Client: A cysteine on an acidic helix marks my site on a (2Fe-2S)-binding protein from Pseudomonadota.

The target is: MPIVHMTVPSGKRIELEVKTGTPIMRAAVDAGTEGIIGECGGAAMCGTCHVLVDEAWLDRLPLMSQNEDDMLECTAVPRQANSRLSCQLRMTEELEGLELTLPERQR

My starting minibinder is: GRKEKLRRFRRKMRENREEYRRRFLELAERGEEALREFFERIAEEVGFTEDYEFRFAYAYNWMRIHILQ

Structure prediction before any mutation:
Amino acid sequence: MPIVHMTVPSGKRIELEVKTGTPIMRAAVDAGTEGIIGECGGAAMCGTCHVLVDEAWLDRLPLMSQNEDDMLECTAVPRQANSRLSCQLRMTEELEGLELTLPERQR
Amino acid sequence: GRKEKLRRFRRKMRENREEYRRRFLELAERGEEALREFFERIAEEVGFTEDYEFRFAYAYNWMRIHILQ
Repeated sequence: MPIVHMTVPSGKRIELEVKTGTPIMRAAVDAGTEGIIGECGGAAMCGTCHVLVDEAWLDRLPLMSQNEDDMLECTAVPRQANSRLSCQLRMTEELEGLELTLPERQR
Repeated sequence: GRKEKLRRFRRKMRENREEYRRRFLELAERGEEALREFFERIAEEVGFTEDYEFRFAYAYNWMRIHILQ
């Protein structure tokens, strides 16, 4: 099962198992990961799943949709060049070992 | 463009922070349909008429992240 490495707001490093095809946010919420809220209010996208992607991984991610780009303006911690919404990142075998950092807060 | 409509949407919510906070808390108890109607009235006021599901997700997230705090 593919693994995502996350640094959570406390600085703790964790390994998250994410079944291929599963949004990383769903796996993180199901695992009780510190620092992810994932409150979408019935929509398939939310601003409370903000992650910072390690620079080595940026060029390997799927393209950002206009909806994701716009929703990144809602995040509590201002977007950065390496910001993504983890609900929009579905796990694949090519993303095995993906390195993510959670921002200090989601709201 | 869409980004300008989103800026107007955010401004409208900031300018009416106290009233919209009260309305959100009240309407959330009635359910998602009531919230959708509320956000649709705001969207209409700023001329944002496309992408219905995205508008709701955006308004909901902005409200929870920036207005309710």

Consultant: That is target C74, which the binder's fourth helix covers while its first helix meets target D69 and D70. All structures and changes in binding here are computed, and no measurement confirms them. Replacements are always in the binder, and the partners they touch are the target's.

Client: What about L6R+F54I+Y58S+Y60I? L6 touches D70, F54 covers N67, D70 and M71, Y58 meets M71 and C74, and Y60 meets C40 and G41.

Consultant: Computed binding goes down sharply, with no reliable pose. Removing so much aromatic surface probably undermines the packing. The start remains the working design.

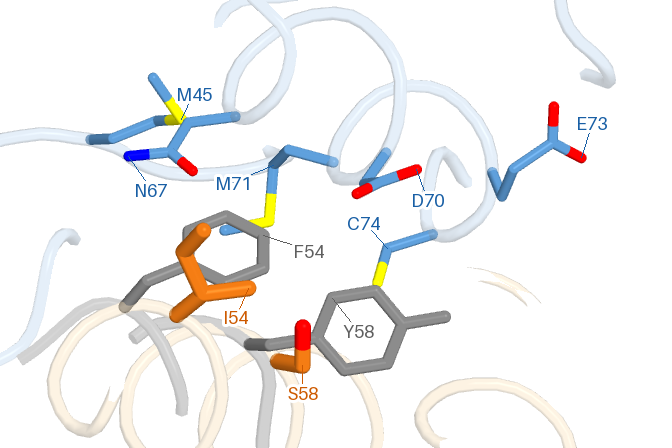
F54I and Y58S, overlaid on the earlier pose near target N67, D70, M71 and C74, with old side chains gray, new ones orange and target residues blue. Dashes in these pictures mark polar contacts in a single prediction; a bond that most other predictions lack is treated as absent in the text.

Client: And E45Q+R55L+Y58F+R64L? Y58 touches M71 and C74, and R64 pairs with E39 near R107. The others lack steady contacts.

Consultant: This variant outperforms in silico and becomes the working design. F58 adds packing on D70, L64 lies against E39 and R107, and binder R10 hydrogen-bonds to E73's backbone. Relieving repulsion from R107 may outweigh the lost salt bridge, though no replacement is isolated.

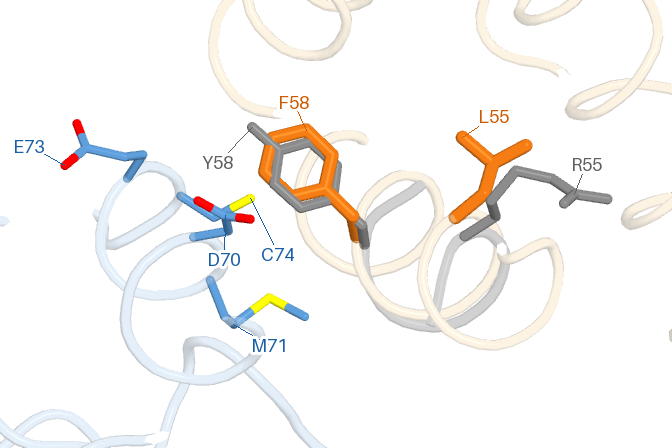
Y58F and R55L, with target D70, M71, E73 and C74.

Client: Consider L6G+F54A+F58Q+L64F. L6, F54 and F58 gather around D70, the rings also covering M71; L64 touches E39 and R107.

Consultant: It underperforms badly in silico, without a dependable placement. Small or polar side chains presumably leave M71's greasy surface uncovered.

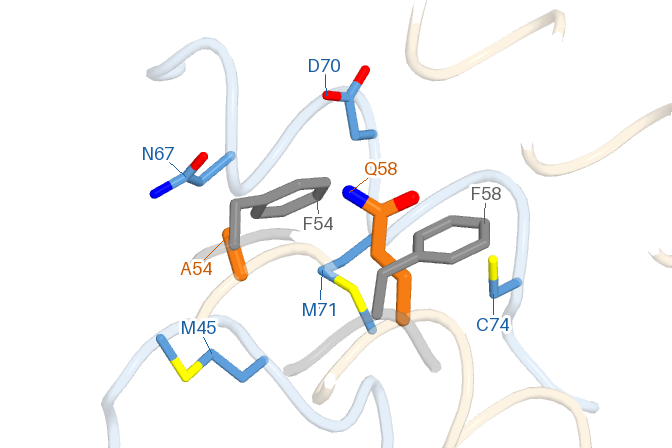
F58Q and F54A, with target N67, D70, M71 and C74.

Client: How about L64N+I65M? L64 rests on E39 and R107, and I65 on G47, T48 and A76.

Consultant: Computed binding goes down steeply. N64 only grazes R107 and M65 loses A76, although binder R10 gains a salt bridge to E73. Leucine and isoleucine likely fit these surfaces more snugly.

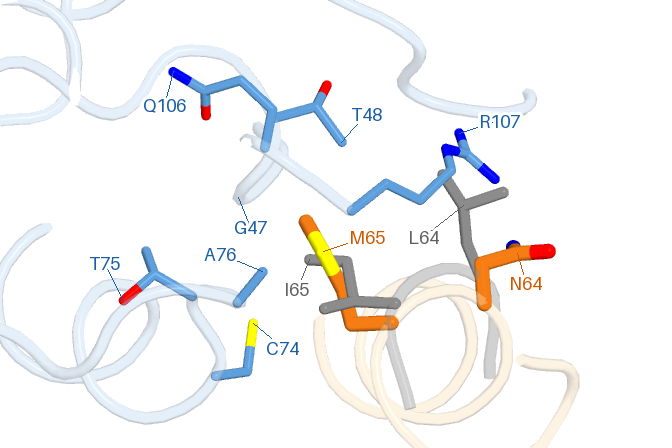
I65M and L64N, with target G47, T48, A76 and R107.

Client: What of R10A+E15R+R17K+E50D? Only R10 has a steady partner, E73's backbone.

Consultant: Computed binding holds about level, so the working design stays. That hydrogen bond disappears, while binder K3 and R7 reach E73, perhaps compensating, and I65 meets C74.

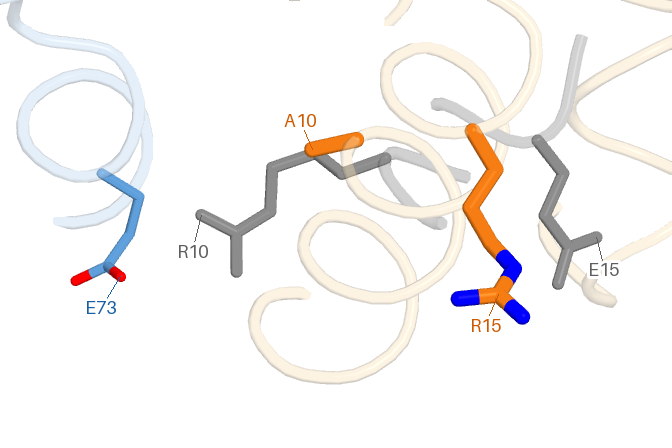
R10A and E15R, with target E73.

Client: Take R10K+F54L+W62M+H66L. R10 bonds to E73's backbone, F54 covers N67, D70 and M71, W62 rests on C74, and H66 bonds to C74's backbone.

Consultant: The variant falls far behind in silico, and its pose is uncertain. R10 already appears dispensable, so the lost rings and H66's hydrogen bond are likelier causes.

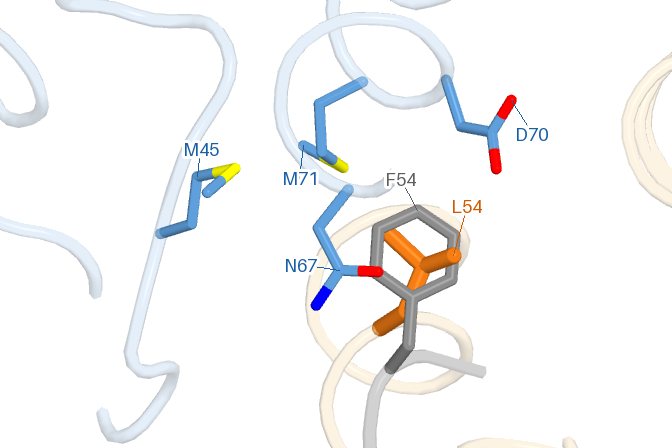
F54L, with target M45, N67, D70 and M71.

Client: And K3R+L64R+I65N+Q69R? K3 pairs with D69 and D70, L64 touches E39 and R107, I65 covers G47, T48 and A76, and Q69 touches R107.

Consultant: Computed binding goes down. R3 keeps the salt bridges and R64 pairs with E39, but R64 and R69 sit near target R107 and R105, respectively. N65 bonds to C74's backbone yet leaves G47 and T48, and binder F58 loses M71. Repulsion and thinner packing plausibly both contribute.

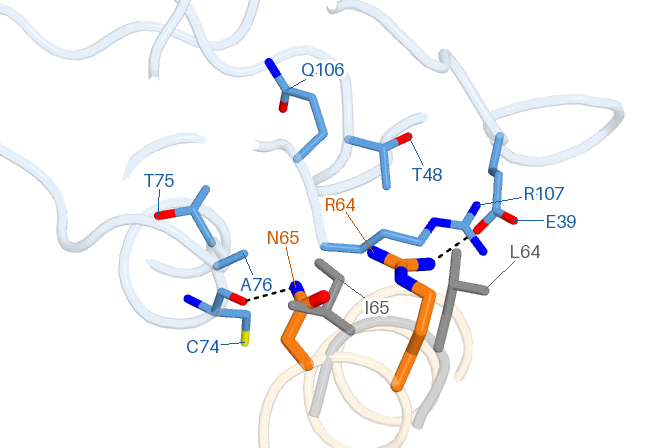
I65N and L64R, with target E39, T48, C74, A76 and R107.

Client: What happens with N61D+Q69P? N61 bonds to the backbone of M45 and G47 and touches C46 and M71; Q69 touches R107.

Consultant: It underperforms in silico. P69's backbone bonds to R107, but D61 loses M45 and M71, keeping C46 and G47. Aspartate lacks asparagine's hydrogen-bond donor, which may matter against this loop.

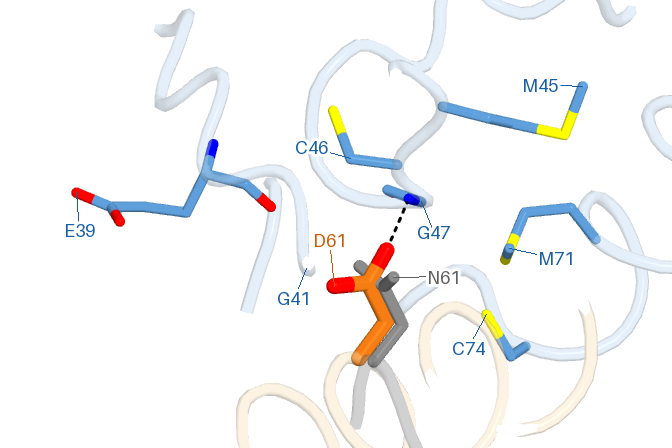
N61D, with target M45, C46, G47 and M71.

Client: Then N16D+R41E? Neither residue steadily touches the target.

Consultant: Computed binding goes up, making this the working design. The new residues stay clear of the target too, and binder R10's bond to E73 lapses. Contacts don't explain the gain; overall charge or fold stability might.

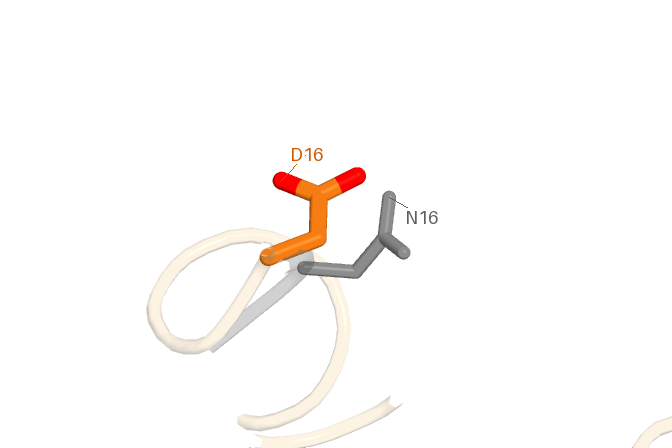
N16D, with no target residue close enough to draw.

Client: And E15R+F38L, where neither has a steady partner?

Consultant: Computed binding is essentially unchanged, and no contacts appear, as fits positions outside the interface. The working design stays.

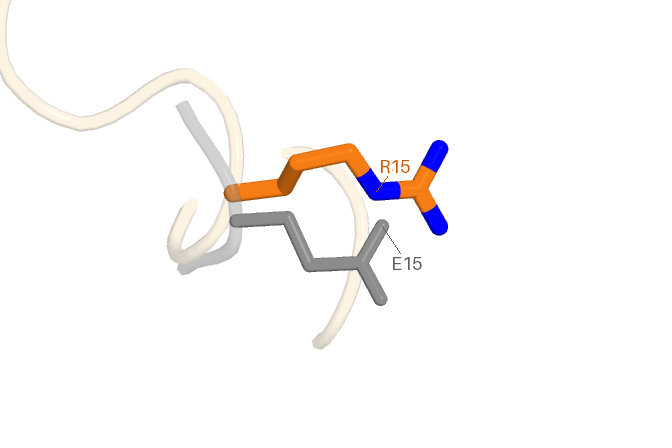
E15R, with no target residue nearby.

Client: Consider V46A+F56Y+W62F+L64R. W62 touches C74 and L64 touches E39; the others make no steady contact.

Consultant: This underperforms by a wide margin in silico. F62 scarcely reaches C74, and R64 pairs with E39 but neighbours R107. Binder F58 loses D70 and I65 loses T75. Looser packing and repulsion probably outweigh new backbone bonds to target D69 and E73.

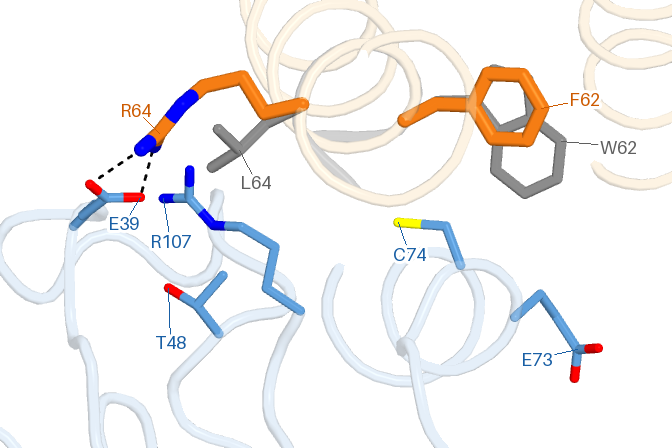
L64R and W62F, with target E39, C74 and R107.

Client: How does D51F+N61Y fare? D51 hydrogen-bonds to N67, while N61 touches C46 and M71 and bonds to G47's backbone.

Consultant: Computed binding goes down heavily, and no credible pose emerges. Phenylalanine cannot supply D51's bond, and tyrosine may crowd the target loop.

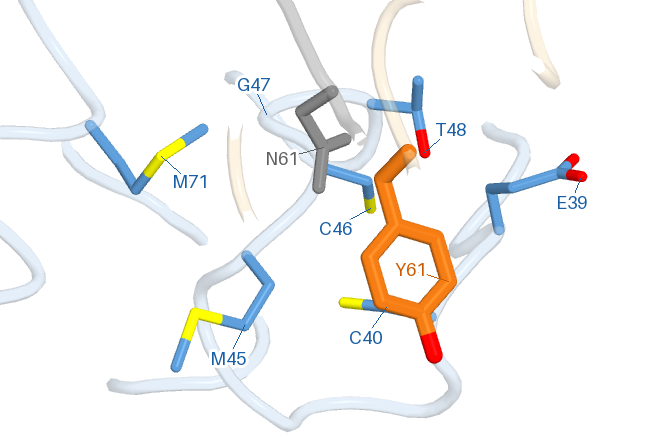
N61Y, with target M45, C46, G47 and M71.

Client: What about K3R+F58W+W62S+I65L? K3 pairs with D69 and D70, F58 covers D70, M71 and C74, W62 touches C74, and I65 spans G47, T48, T75 and A76.

Consultant: It underperforms in silico. R3 adds a salt bridge to E73 and W58 bonds to D70's backbone, but S62 hardly meets C74, L65 trades T75 and A76 for R107, and binder L64 leaves E39. The polar gains apparently cannot repay the lost packing.

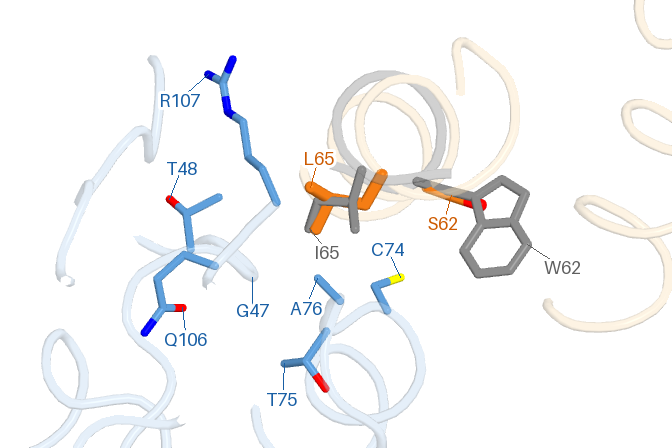
I65L and W62S, with target G47, T48, C74, T75, A76 and R107.

Client: Take K3L+R10H+D51F+N61D. K3 pairs with D69 and D70, R10 brushes E73 and C74, D51 bonds to N67, and N61 meets C46, G47 and M71.

Consultant: Computed binding goes far down, leaving the pose unresolved. Disrupting polar anchors across the interface is the likely cause.

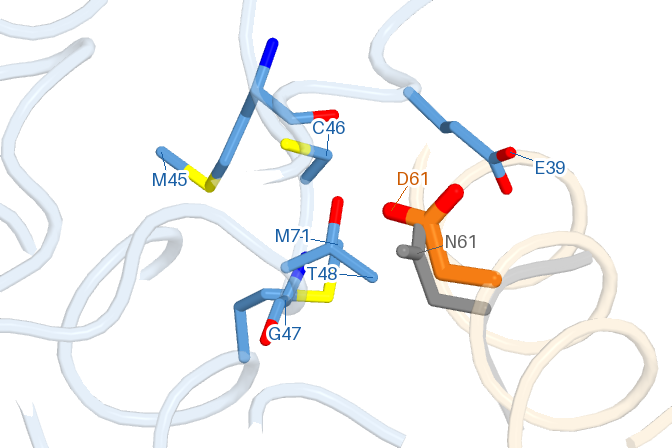
N61D, overlaid on the earlier pose beside target M45, C46, G47 and M71.

Client: And E44R+A59I+W62F+L64R? Only W62, on C74, and L64, on E39, have steady partners.

Consultant: The variant underperforms markedly in silico. F62 still packs on C74, while R64 again pairs with E39 near R107 and binder I65 loses T75. Repulsion is a suspect, but W62F accompanies it again.

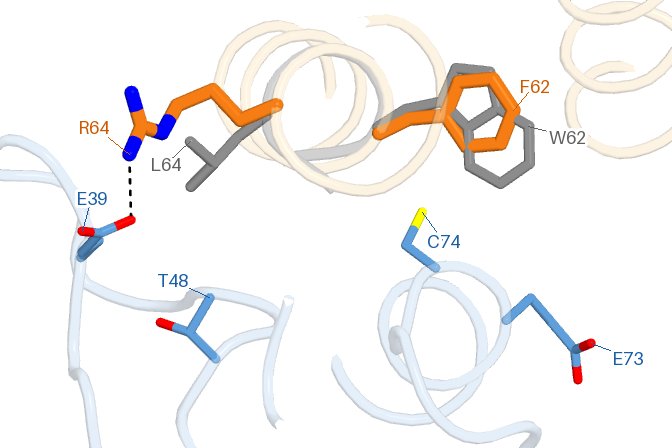
L64R and W62F, with target E39, T48, E73 and C74.

Client: What of R10H+I65T? R10 skims E73 and C74; I65 covers G47, T48, T75 and A76.

Consultant: Computed binding goes down greatly, with no trustworthy pose. Since R10 contributes little contact, the smaller, polar threonine is the likelier cause.

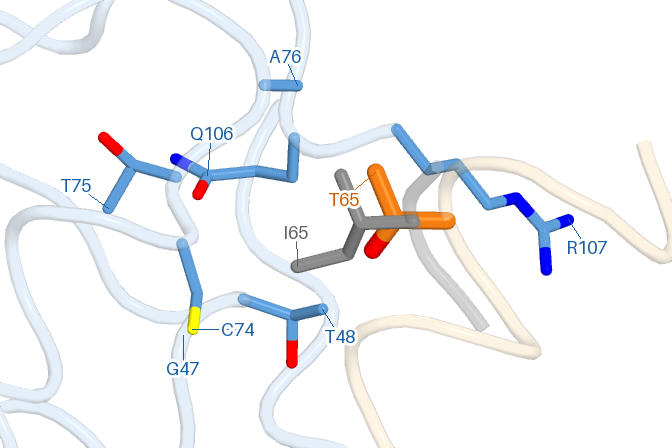
I65T, overlaid on the earlier pose near target G47, T48, T75 and A76.

Client: How about R2Y+L6I? R2 touches Q66, bonds to N67 and pairs with D70, which L6 also touches.

Consultant: It underperforms severely in silico and finds no convincing placement. Tyrosine cannot form the salt bridge, and isoleucine's branching may suit the helix less well.

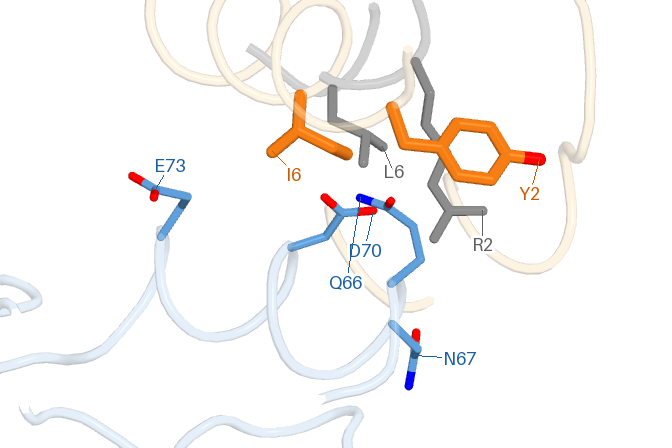
R2Y and L6I, with target Q66, N67, D70 and E73.

Client: And K12R+D16N+L27A+D51N? Only D51 has a steady partner, through its hydrogen bond to N67.

Consultant: Computed binding goes down a long way. N51 merely brushes N67, so that bond may matter, but the variant also undoes N16D, and L27A could loosen the fold.

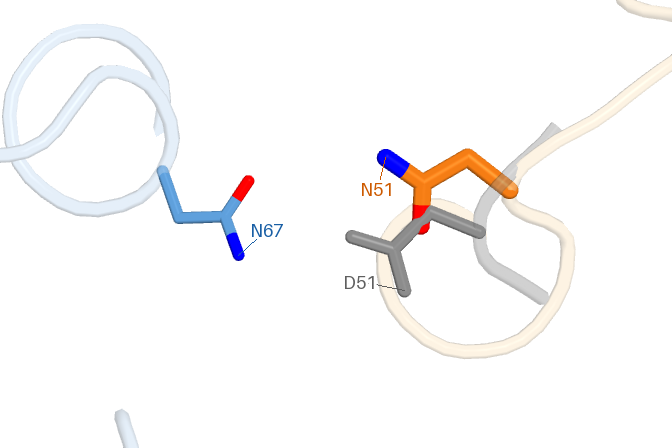
D51N, with target N67.

Client: Which design comes out best overall?

Consultant: The working design, carrying E45Q+R55L+Y58F+R64L and N16D+R41E. It far outperforms the start in silico, with a confidently predicted interface.

Its sequence is: GRKEKLRRFRRKMREDREEYRRRFLELAERGEEALREFFEEIAEQVGFTEDYEFLFAFAYNWMLIHILQ

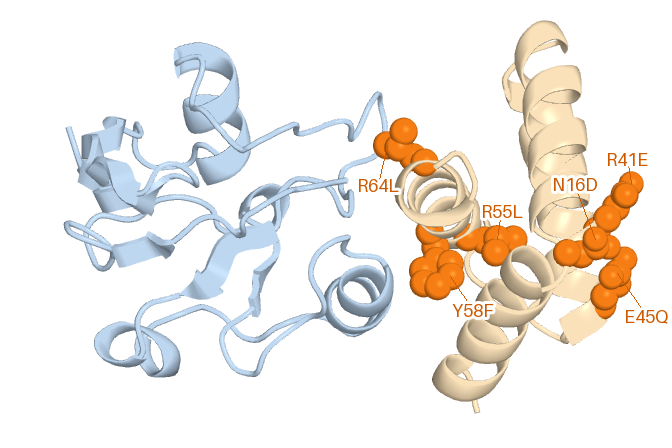
The final complex, with the target pale blue, the binder pale orange and side chains differing from the start as orange spheres.

Client: So what does this target want?

Consultant: The predictions favor positive binder residues, R2 and K3, against target D69 and D70, with L6 alongside. They favor aromatic F54, F58 and W62 over the stretch from target N67 to C74, and branched, nonpolar I65 against G47, T48, T75 and A76. Binder D51 supplies a hydrogen bond to target N67, N61 to G47's backbone, and H66 to the backbone of C74 and T75. Position 64 seems best as leucine, even with target E39 offering a salt bridge.

Replacements mostly come in groups, so these preferences are inferences. The predictions argue against shrinking the aromatic patch, putting charge or bulk at 61, making 65 polar, or placing arginine near target R107.